The target is the CRISPR type III-B/RAMP module-associated protein Cmr5.

Target sequence: MMNIDRLCAEIGFLIPREDIDVSKQENVIRKALAILSQEGIFAYIIYLESEGGNIKWDTGKEKIGDDEKSHRLITFYSAKLLNKLNKLNFPDEVFEPENEKIKLLLKGAEDRTDPDPLWNQLTKKLRNELTKSGSILEDIHQMFFIKQVLEQMLTYALYRARSLR

Starting minibinder: MSEEIEEFVAKRLPRFMELVEKEGDPDDEESKEKIARYLLQADFAHEHGVEFEDPTPDFEKIFLEAIEKALS

Co-folded model of the target and the binder:
Amino acid sequence: MMNIDRLCAEIGFLIPREDIDVSKQENVIRKALAILSQEGIFAYIIYLESEGGNIKWDTGKEKIGDDEKSHRLITFYSAKLLNKLNKLNFPDEVFEPENEKIKLLLKGAEDRTDPDPLWNQLTKKLRNELTKSGSILEDIHQMFFIKQVLEQMLTYALYRARSLR
Amino acid sequence: MSEEIEEFVAKRLPRFMELVEKEGDPDDEESKEKIARYLLQADFAHEHGVEFEDPTPDFEKIFLEAIEKALS
């Protein structure tokens, strides 16, 4: 039997990282939770895609910062949680091996002609799954369930981020 | 194993209880203790190089008893 509360903690606790600025990731998680709660699932996904996709071209510096990395982690684990609950149809190789996938996700794009394939695959598939016929956005009971589950995951993520201070 | 978990919990529980008392729902004491337990178990799993997974009933019981002892 699946314990959904425990699963939300399991996944949520993976979102904060020791190698990302503590204050930035706490703020990102708090804002993502607020947008989800106030504006709903689709707005939440679009917000995450926009913020996580902010690549700093032509700077000679790291392409994405801690702010973008935190949004990408929330996006990845949101998709993983919903996929484990059979609400999405992602193949396991999107998420596995997790350490390698996270490393690629947080690397960012190489240049404009070599797009960020994992990030682009994740966000495109997430949008497509949420907008297709028969999606969770067409069923109010599914919408409420998924919203509550994602809020619960983010609440655990926030506790974990604060524990890293 | 039981003694190891008791020592682990005794050292770390005060910090996690302080966190959940500060940030938790003042009207839901049961959720605060649960969150602190989850944080402890996640730290324990990390220290032993394993994933934080749904524990066996025996492991969960050992952790609950260690928490009760540390709070007494």

None of these binders has been made or tested, so every structure and binding effect is a prediction.

## Mutant 1: Ile35 and Phe52

In the starting binder, our first incumbent, Ile35 rests against target Tyr159, and Phe52 covers target Arg6, Ala9, Glu10 and Phe13. Would isoleucine 35 to leucine with phenylalanine 52 to glutamine mature affinity?

No, predicted affinity erodes sharply, and the complex cannot be modelled reliably. Losing the broad Phe52 ring is the likelier cause, though leucine may contribute.

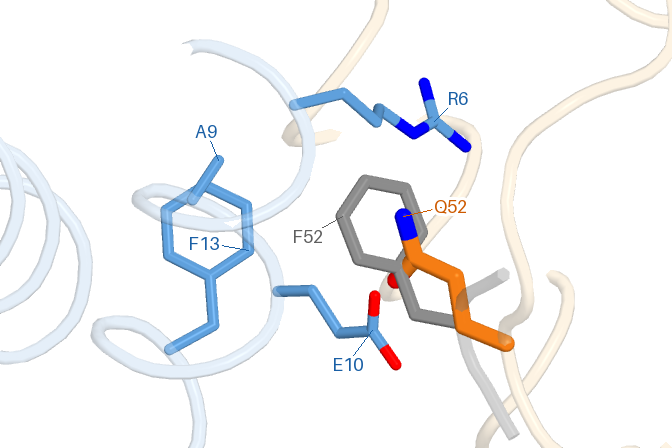
Phenylalanine 52 to glutamine, overlaid on the incumbent's pose near target Arg6, Ala9, Glu10 and Phe13, with the old side chain gray, the new one orange and target residues blue. Dashes in these pictures mark polar contacts in a single prediction; only those that persist from model to model count as bonds in the text.

## Mutant 2: Ile35 and Pro55

Binder Ile35 touches target Tyr159, and Pro55, in a loop, touches target Arg6. Does isoleucine 35 to lysine with proline 55 to glutamine make a stronger binder?

No, it is predicted to bind about as well. Lys35 lies against target Tyr156 and Tyr159, while Gln55 hydrogen-bonds to target Arg6 and Glu10. Lysine's long carbon chain probably stands in for isoleucine. The incumbent stays.

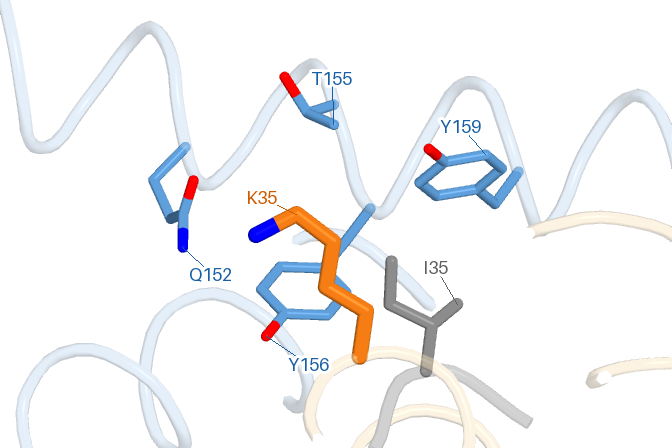
Isoleucine 35 to lysine, beside target Tyr156 and Tyr159.

## Mutant 3: Gly24 and Gln41

Binder Gly24 grazes target Tyr159, and Gln41 hydrogen-bonds to target Arg6. Suppose someone claims that glycine 24 to asparagine with glutamine 41 to aspartate improves binding. Should we agree?

No, predicted binding is far worse, with no trustworthy pose. Aspartate's charge suits arginine, but it may be too short here, or the loop may need glycine's flexibility.

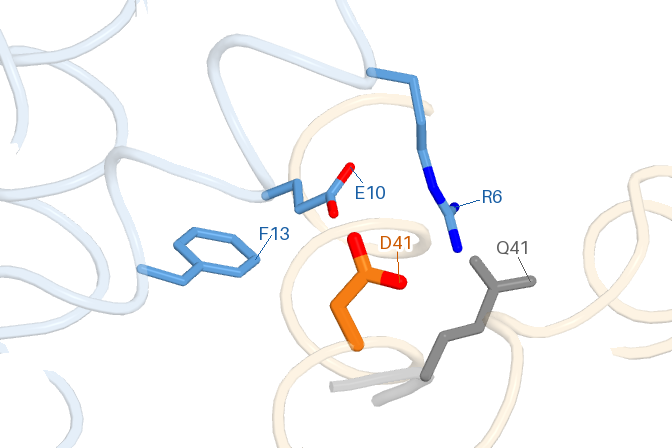
Glutamine 41 to aspartate, overlaid on the incumbent's pose near target Arg6, Glu10 and Phe13.

## Mutant 4: Ile35, Tyr38 and Phe52

On the binder's second helix, Ile35 meets target Tyr159, while Tyr38 hydrogen-bonds to target Asp5 and nestles among Arg6, Ala9, Phe13 and Tyr156. Binder Phe52 covers the adjoining patch. Would isoleucine 35 to proline, tyrosine 38 to phenylalanine and phenylalanine 52 to tyrosine leave the complex more or less stable?

Much less stable, by prediction, and its arrangement is uncertain. Proline could disrupt the helix, and Phe38 lacks the hydroxyl that reaches target Asp5.

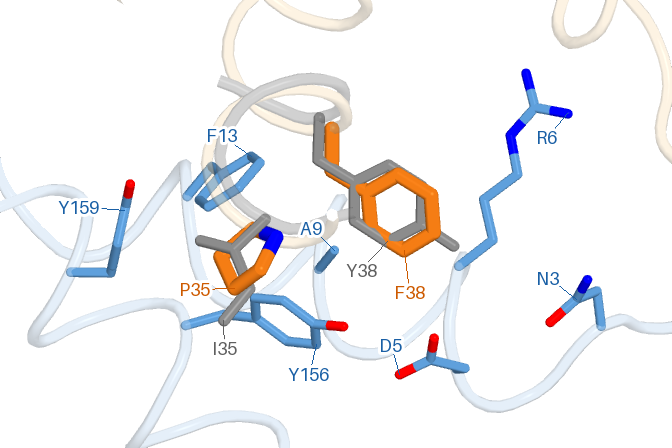
Tyrosine 38 to phenylalanine and isoleucine 35 to proline, near target Asp5, Tyr156 and Tyr159.

## Mutant 5: Lys34, Gln41 and Phe52

Binder Lys34 forms a salt bridge with target Asp5, while Gln41 and Phe52 both engage target Arg6. Do lysine 34 to serine, glutamine 41 to serine and phenylalanine 52 to arginine make a poorer binder?

Yes, a far poorer one is predicted, with no dependable pose. The serines are probably too short to keep those bonds, and Arg52 would bring positive charge close to target Arg6.

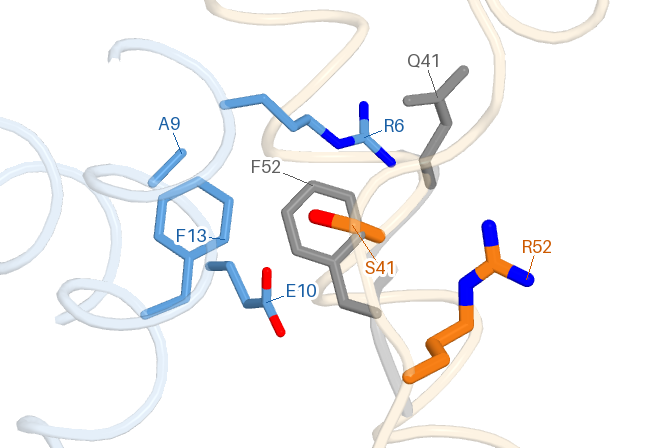
Phenylalanine 52 to arginine and glutamine 41 to serine, overlaid on the incumbent's pose near target Arg6, Glu10 and Phe13.

## Mutant 6: Gly24, Lys34 and Tyr38

Binder Gly24 skims target Tyr159, and both Lys34 and Tyr38 bond to target Asp5. Would glycine 24 to asparagine, lysine 34 to tyrosine and tyrosine 38 to phenylalanine mature affinity?

No, predicted affinity falls steeply, and no convincing complex emerges. Removing both the charge and the hydroxyl that hold target Asp5 is a plausible cause.

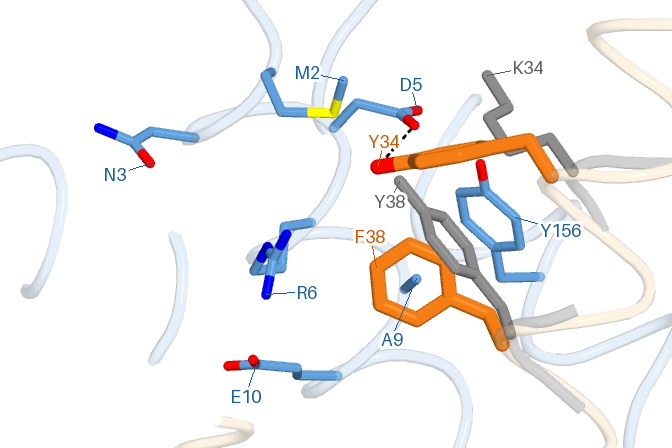
Tyrosine 38 to phenylalanine and lysine 34 to tyrosine, near target Asp5, Arg6 and Tyr156.

## Mutant 7: Asp27 and Ala42

Binder Asp27 sits in a loop with no lasting target contact, and Ala42, on the second helix, touches target Phe13. Does aspartate 27 to leucine with alanine 42 to phenylalanine make a stronger binder?

Yes, it is predicted to be much stronger and becomes the incumbent. Leu27 settles against target Tyr159, and Phe42 spreads across target Phe13, Leu14 and Arg160. Both probably bury nonpolar surface that was underused, so the credit cannot be divided.

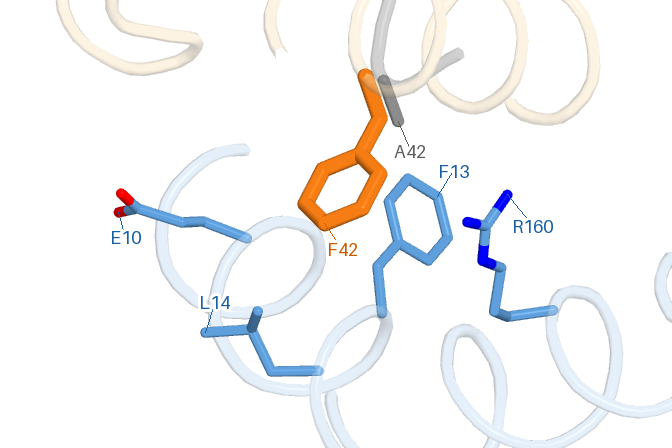
Alanine 42 to phenylalanine, beside target Phe13, Leu14 and Arg160.

## Mutant 8: Glu23 and Leu27

Binder Glu23 now forms salt bridges with target Arg162 and Arg165, and Leu27 leans on target Tyr159. Should we agree that glutamate 23 to isoleucine with leucine 27 to isoleucine improves binding?

No, it is predicted to bind far worse. Ile23 touches target Tyr159 and Arg162 but cannot form salt bridges, and Ile27 only brushes the tyrosine. Lost charge pairing and a looser fit could both matter.

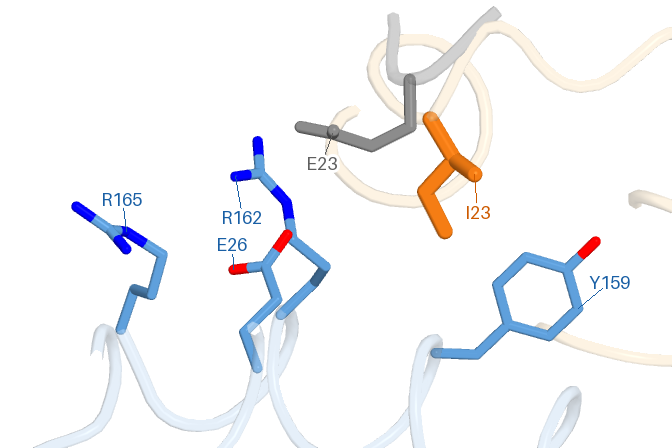
Glutamate 23 to isoleucine, near target Tyr159, Arg162 and Arg165.

## Mutant 9: Tyr38 and Phe52

Binder Tyr38 spans target Asp5, Arg6, Ala9, Phe13 and Tyr156, while Phe52 lies over target Arg6, Ala9 and Glu10. Would tyrosine 38 to threonine with phenylalanine 52 to leucine leave the complex more or less stable?

Far less stable, according to the prediction, which finds no reliable pose. Smaller side chains probably cannot fill the space these rings occupy.

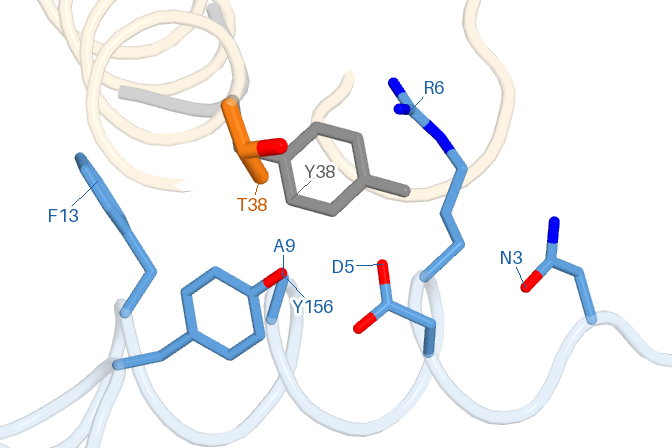
Tyrosine 38 to threonine, near target Asp5, Phe13 and Tyr156.

## Mutant 10: Val20 and Glu53

Binder Val20 touches target Tyr159, and Glu53 sits against the like-charged target Glu10. Does valine 20 to phenylalanine with glutamate 53 to isoleucine make a poorer binder?

No, an equivalent one is predicted, and the incumbent stays. Phe20 keeps the tyrosine contact, and Ile53 meets target Arg6 and Leu7. Relief from repulsion may be offset by binder Leu19 and Glu23 loosening their hold on target Arg162.

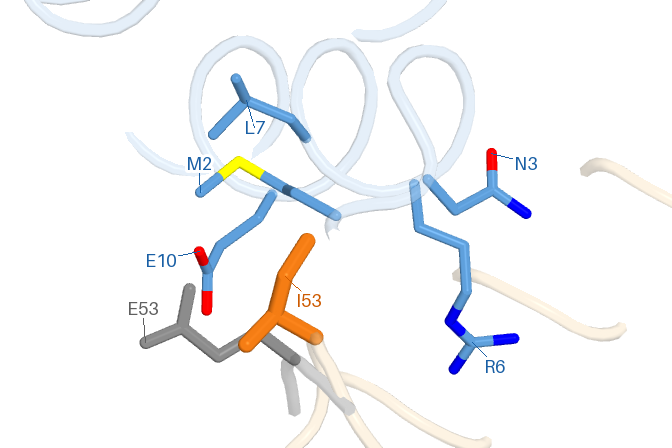
Glutamate 53 to isoleucine, near target Arg6, Leu7 and Glu10.

## Mutant 11: Glu23 and Glu60

Binder Glu23 pairs with target Arg162 and Arg165, and Glu60, on the third helix, pairs with target Arg6. Would glutamate 23 to aspartate with glutamate 60 to tyrosine mature affinity?

No, computed affinity drops a long way. The shorter Asp23 keeps Arg162 but misses Arg165, and Tyr60 finds no lasting partner. The broken salt bridges are the likely cost.

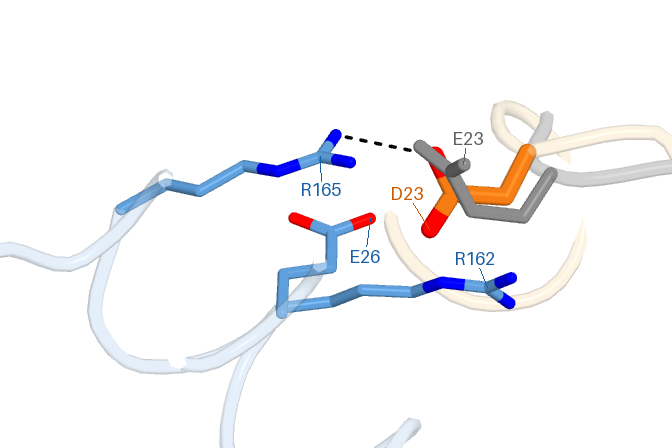
Glutamate 23 to aspartate, near target Arg162 and Arg165.

## Mutant 12: Arg15 and Glu60

Binder Arg15, on the first helix, only skims target Arg162, Ser163 and Arg165, while Glu60 pairs with target Arg6. Does arginine 15 to tyrosine with glutamate 60 to glycine make a stronger binder?

No, it is predicted to be weaker. Tyr15 hydrogen-bonds to the backbone of target Ser163, but Gly60 gives up the salt bridge and may also destabilize its helix.

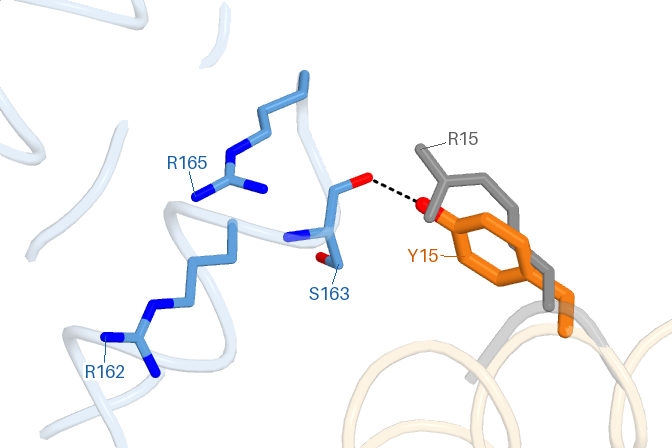
Arginine 15 to tyrosine, near target Arg162, Ser163 and Arg165.

## Mutant 13: Arg15 and Glu53

Binder Arg15 lightly touches the target's C-terminal end, and Glu53 faces target Glu10. Should we agree that arginine 15 to tyrosine with glutamate 53 to lysine improves binding?

No, predicted binding is about equal, so the incumbent stays. Tyr15 again bonds to target Ser163. Lys53 lies against target Glu10 but nears target Lys84, perhaps exchanging one repulsion for another. Since Tyr15 is tolerated here, Gly60 looks the likelier culprit in the previous mutant.

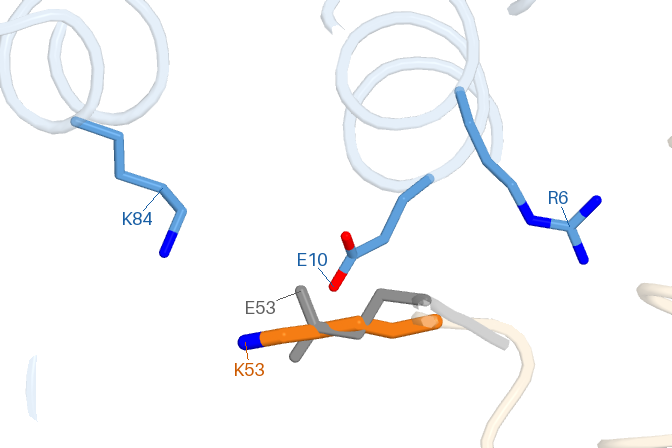
Glutamate 53 to lysine, near target Arg6, Glu10 and Lys84.

## Mutant 14: Asp25, Lys34 and Pro57

Binder Asp25, in a loop, hydrogen-bonds to target Tyr159 and pairs with target Arg162. Binder Lys34 pairs with target Asp5, and Pro57 has no regular partner. Would aspartate 25 to leucine, lysine 34 to arginine and proline 57 to aspartate leave the complex more or less stable?

More stable, by prediction, and this mutant becomes the incumbent. Leu25 tucks among target Leu33, Thr155, Leu158 and Tyr159, with a backbone hydrogen bond to the tyrosine. Arg34 keeps the salt bridge and adds a hydrogen bond to target Tyr156, while Asp57 stays clear of the target. Filling a nonpolar patch plausibly outweighs the lost charge pair, though arginine may help too.

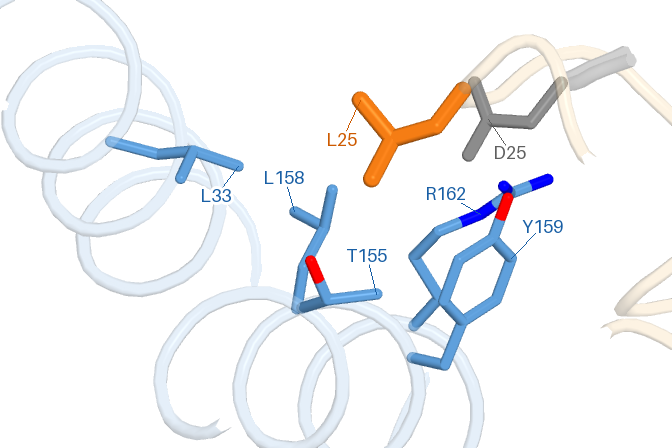
Aspartate 25 to leucine, among target Leu33, Thr155, Leu158 and Tyr159.

## Mutant 15: Glu23 and Leu27

Binder Glu23 now holds target Arg162 through a backbone hydrogen bond, and Leu27 rests on target Tyr159. Does glutamate 23 to serine with leucine 27 to glutamate make a poorer binder?

Yes, it is predicted to be much poorer. Ser23 keeps the backbone bond and adds a hydrogen bond to Tyr159, but Glu27 hardly reaches the target, and binder Leu25 loses target Leu33. Charge probably suits this nonpolar patch badly.

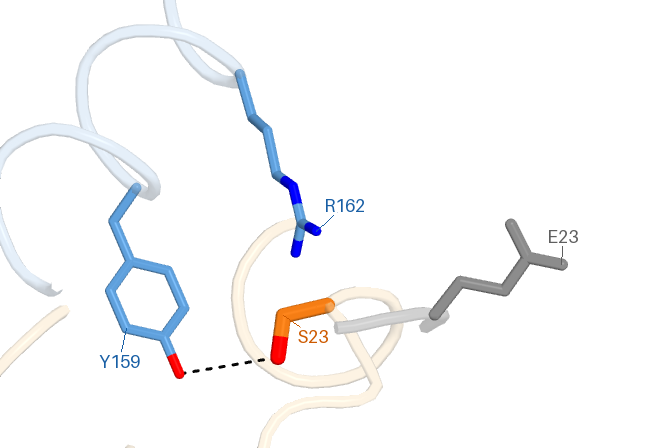
Glutamate 23 to serine, beside target Tyr159 and Arg162.

## Mutant 16: Ser31 and Glu53

Binder Ser31, on the second helix, has no lasting target contact, and Glu53 still crowds target Glu10. Would serine 31 to glutamine with glutamate 53 to serine mature affinity?

Yes, predicted affinity improves, giving a new incumbent. Gln31 remains off the interface, Ser53 only grazes target Glu10, and binder Arg15 gains a hydrogen bond to the backbone of target Arg165. Reduced repulsion may help, but isoleucine and lysine at 53 brought no net gain in their mutants. Serine's small size or glutamine's preference for helices could make the difference.

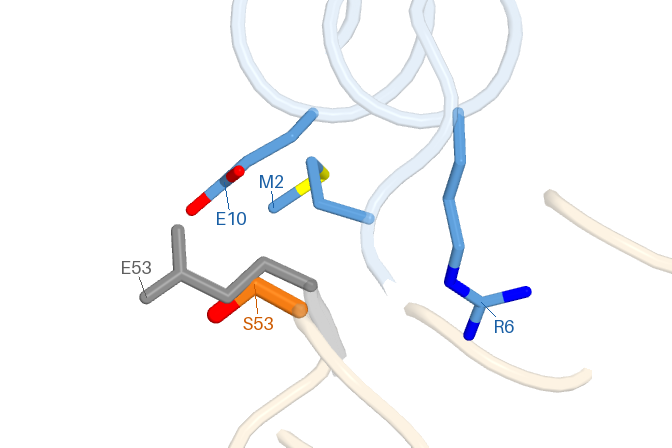
Glutamate 53 to serine, near target Arg6 and Glu10.

## Mutant 17: Leu19 and Gln41

Binder Leu19, on the first helix, fits against target Tyr159, Arg162 and Ser163, and Gln41 hydrogen-bonds to target Arg6. Does leucine 19 to phenylalanine with glutamine 41 to leucine make a stronger binder?

No, it is predicted to be far weaker, and its placement is uncertain. Leu41 cannot make the side-chain hydrogen bond, and Phe19 may be too bulky.

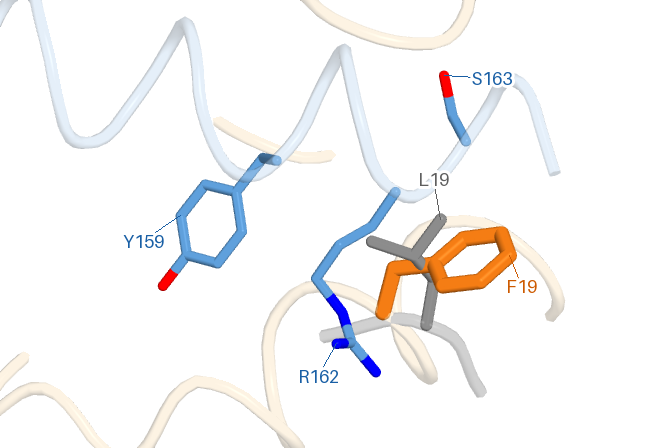
Leucine 19 to phenylalanine, near target Tyr159, Arg162 and Ser163.

## Mutant 18: Leu19 and Thr56

Binder Leu19 meets target Tyr159, Arg162 and Ser163, while Thr56, in a loop, has no regular partner. Should we agree that leucine 19 to phenylalanine with threonine 56 to glycine improves binding?

No, predicted binding is far worse. Phe19 keeps the same neighbours, and Gly56 stays out of contact, but binder Arg15 loses its bond to target Arg165. The ring may nudge the helix aside, or glycine may loosen its loop; the contacts alone don't settle it.

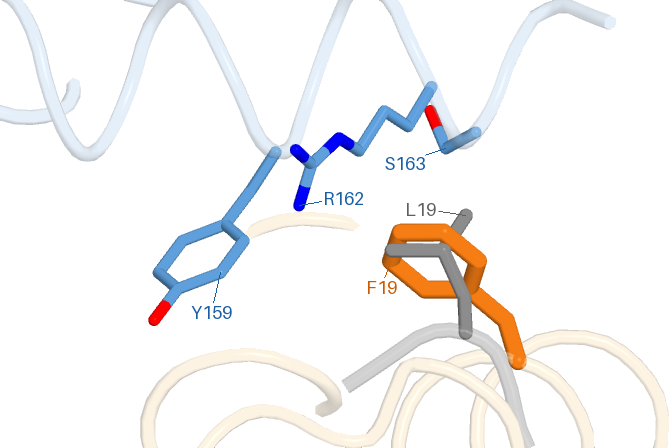
Leucine 19 to phenylalanine, beside target Tyr159, Arg162 and Ser163.

## Mutant 19: Leu19 and Glu23

Binder Leu19 and Glu23 both engage target Arg162, the latter through a backbone hydrogen bond. Would leucine 19 to phenylalanine with glutamate 23 to glycine leave the complex more or less stable?

Much less stable in the prediction. Phe19 contacts target Arg162 and Ser163 but not Tyr159, Gly23 makes a backbone bond to target Arg30 instead, and binder Arg15 lets go of target Ser163. Every mutant carrying Phe19 fares badly, which suggests a poor fit, although it never appears alone.

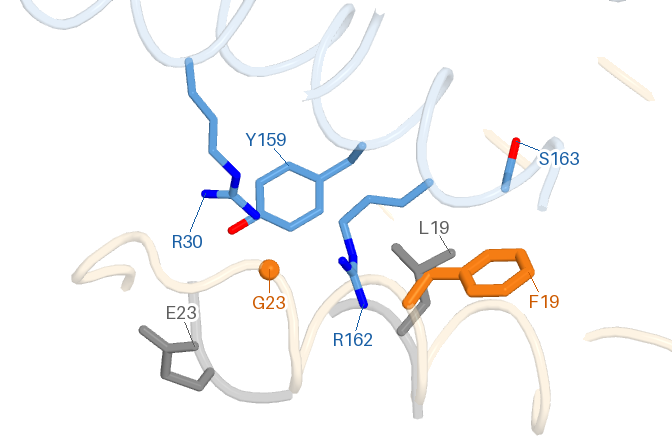
Leucine 19 to phenylalanine and glutamate 23 to glycine, near target Arg30, Tyr159, Arg162 and Ser163.

## What the predictions favor

The best design is mutant 16, which also inherits the mutations of mutants 7 and 14. It is confidently modelled and predicted to bind far better than the starting binder.

Final sequence: MSEEIEEFVAKRLPRFMELVEKEGLPLDEEQKERIARYLLQFDFAHEHGVEFSDPTDDFEKIFLEAIEKALS

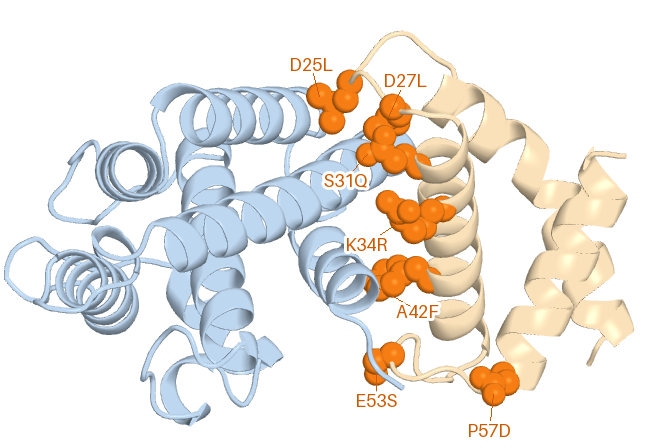
The final complex, with the target pale blue, the binder pale orange and side chains that differ from the start as orange spheres.

The predictions favor aromatic rings at binder positions 38, 42 and 52, gathered around target Phe13, with tyrosine at 38 to reach target Asp5. They favor leucines at binder positions 19, 25 and 27 around target Tyr159, with Leu25 extending to target Leu33 and Leu158.

Polar partners complete the modelled interface: binder Arg34 for target Asp5 and Tyr156, Gln41 and Glu60 for target Arg6, and Asp43 for target Arg160. The best design also has a small, neutral serine at 53, facing target Glu10.

Because mutations always come in groups, the cautions are inferences. The predictions argue against replacing binder Tyr38, Gln41, Phe52, Glu23 or Glu60, enlarging Leu19 to phenylalanine, or putting negative charge on the nonpolar patch beside target Tyr159.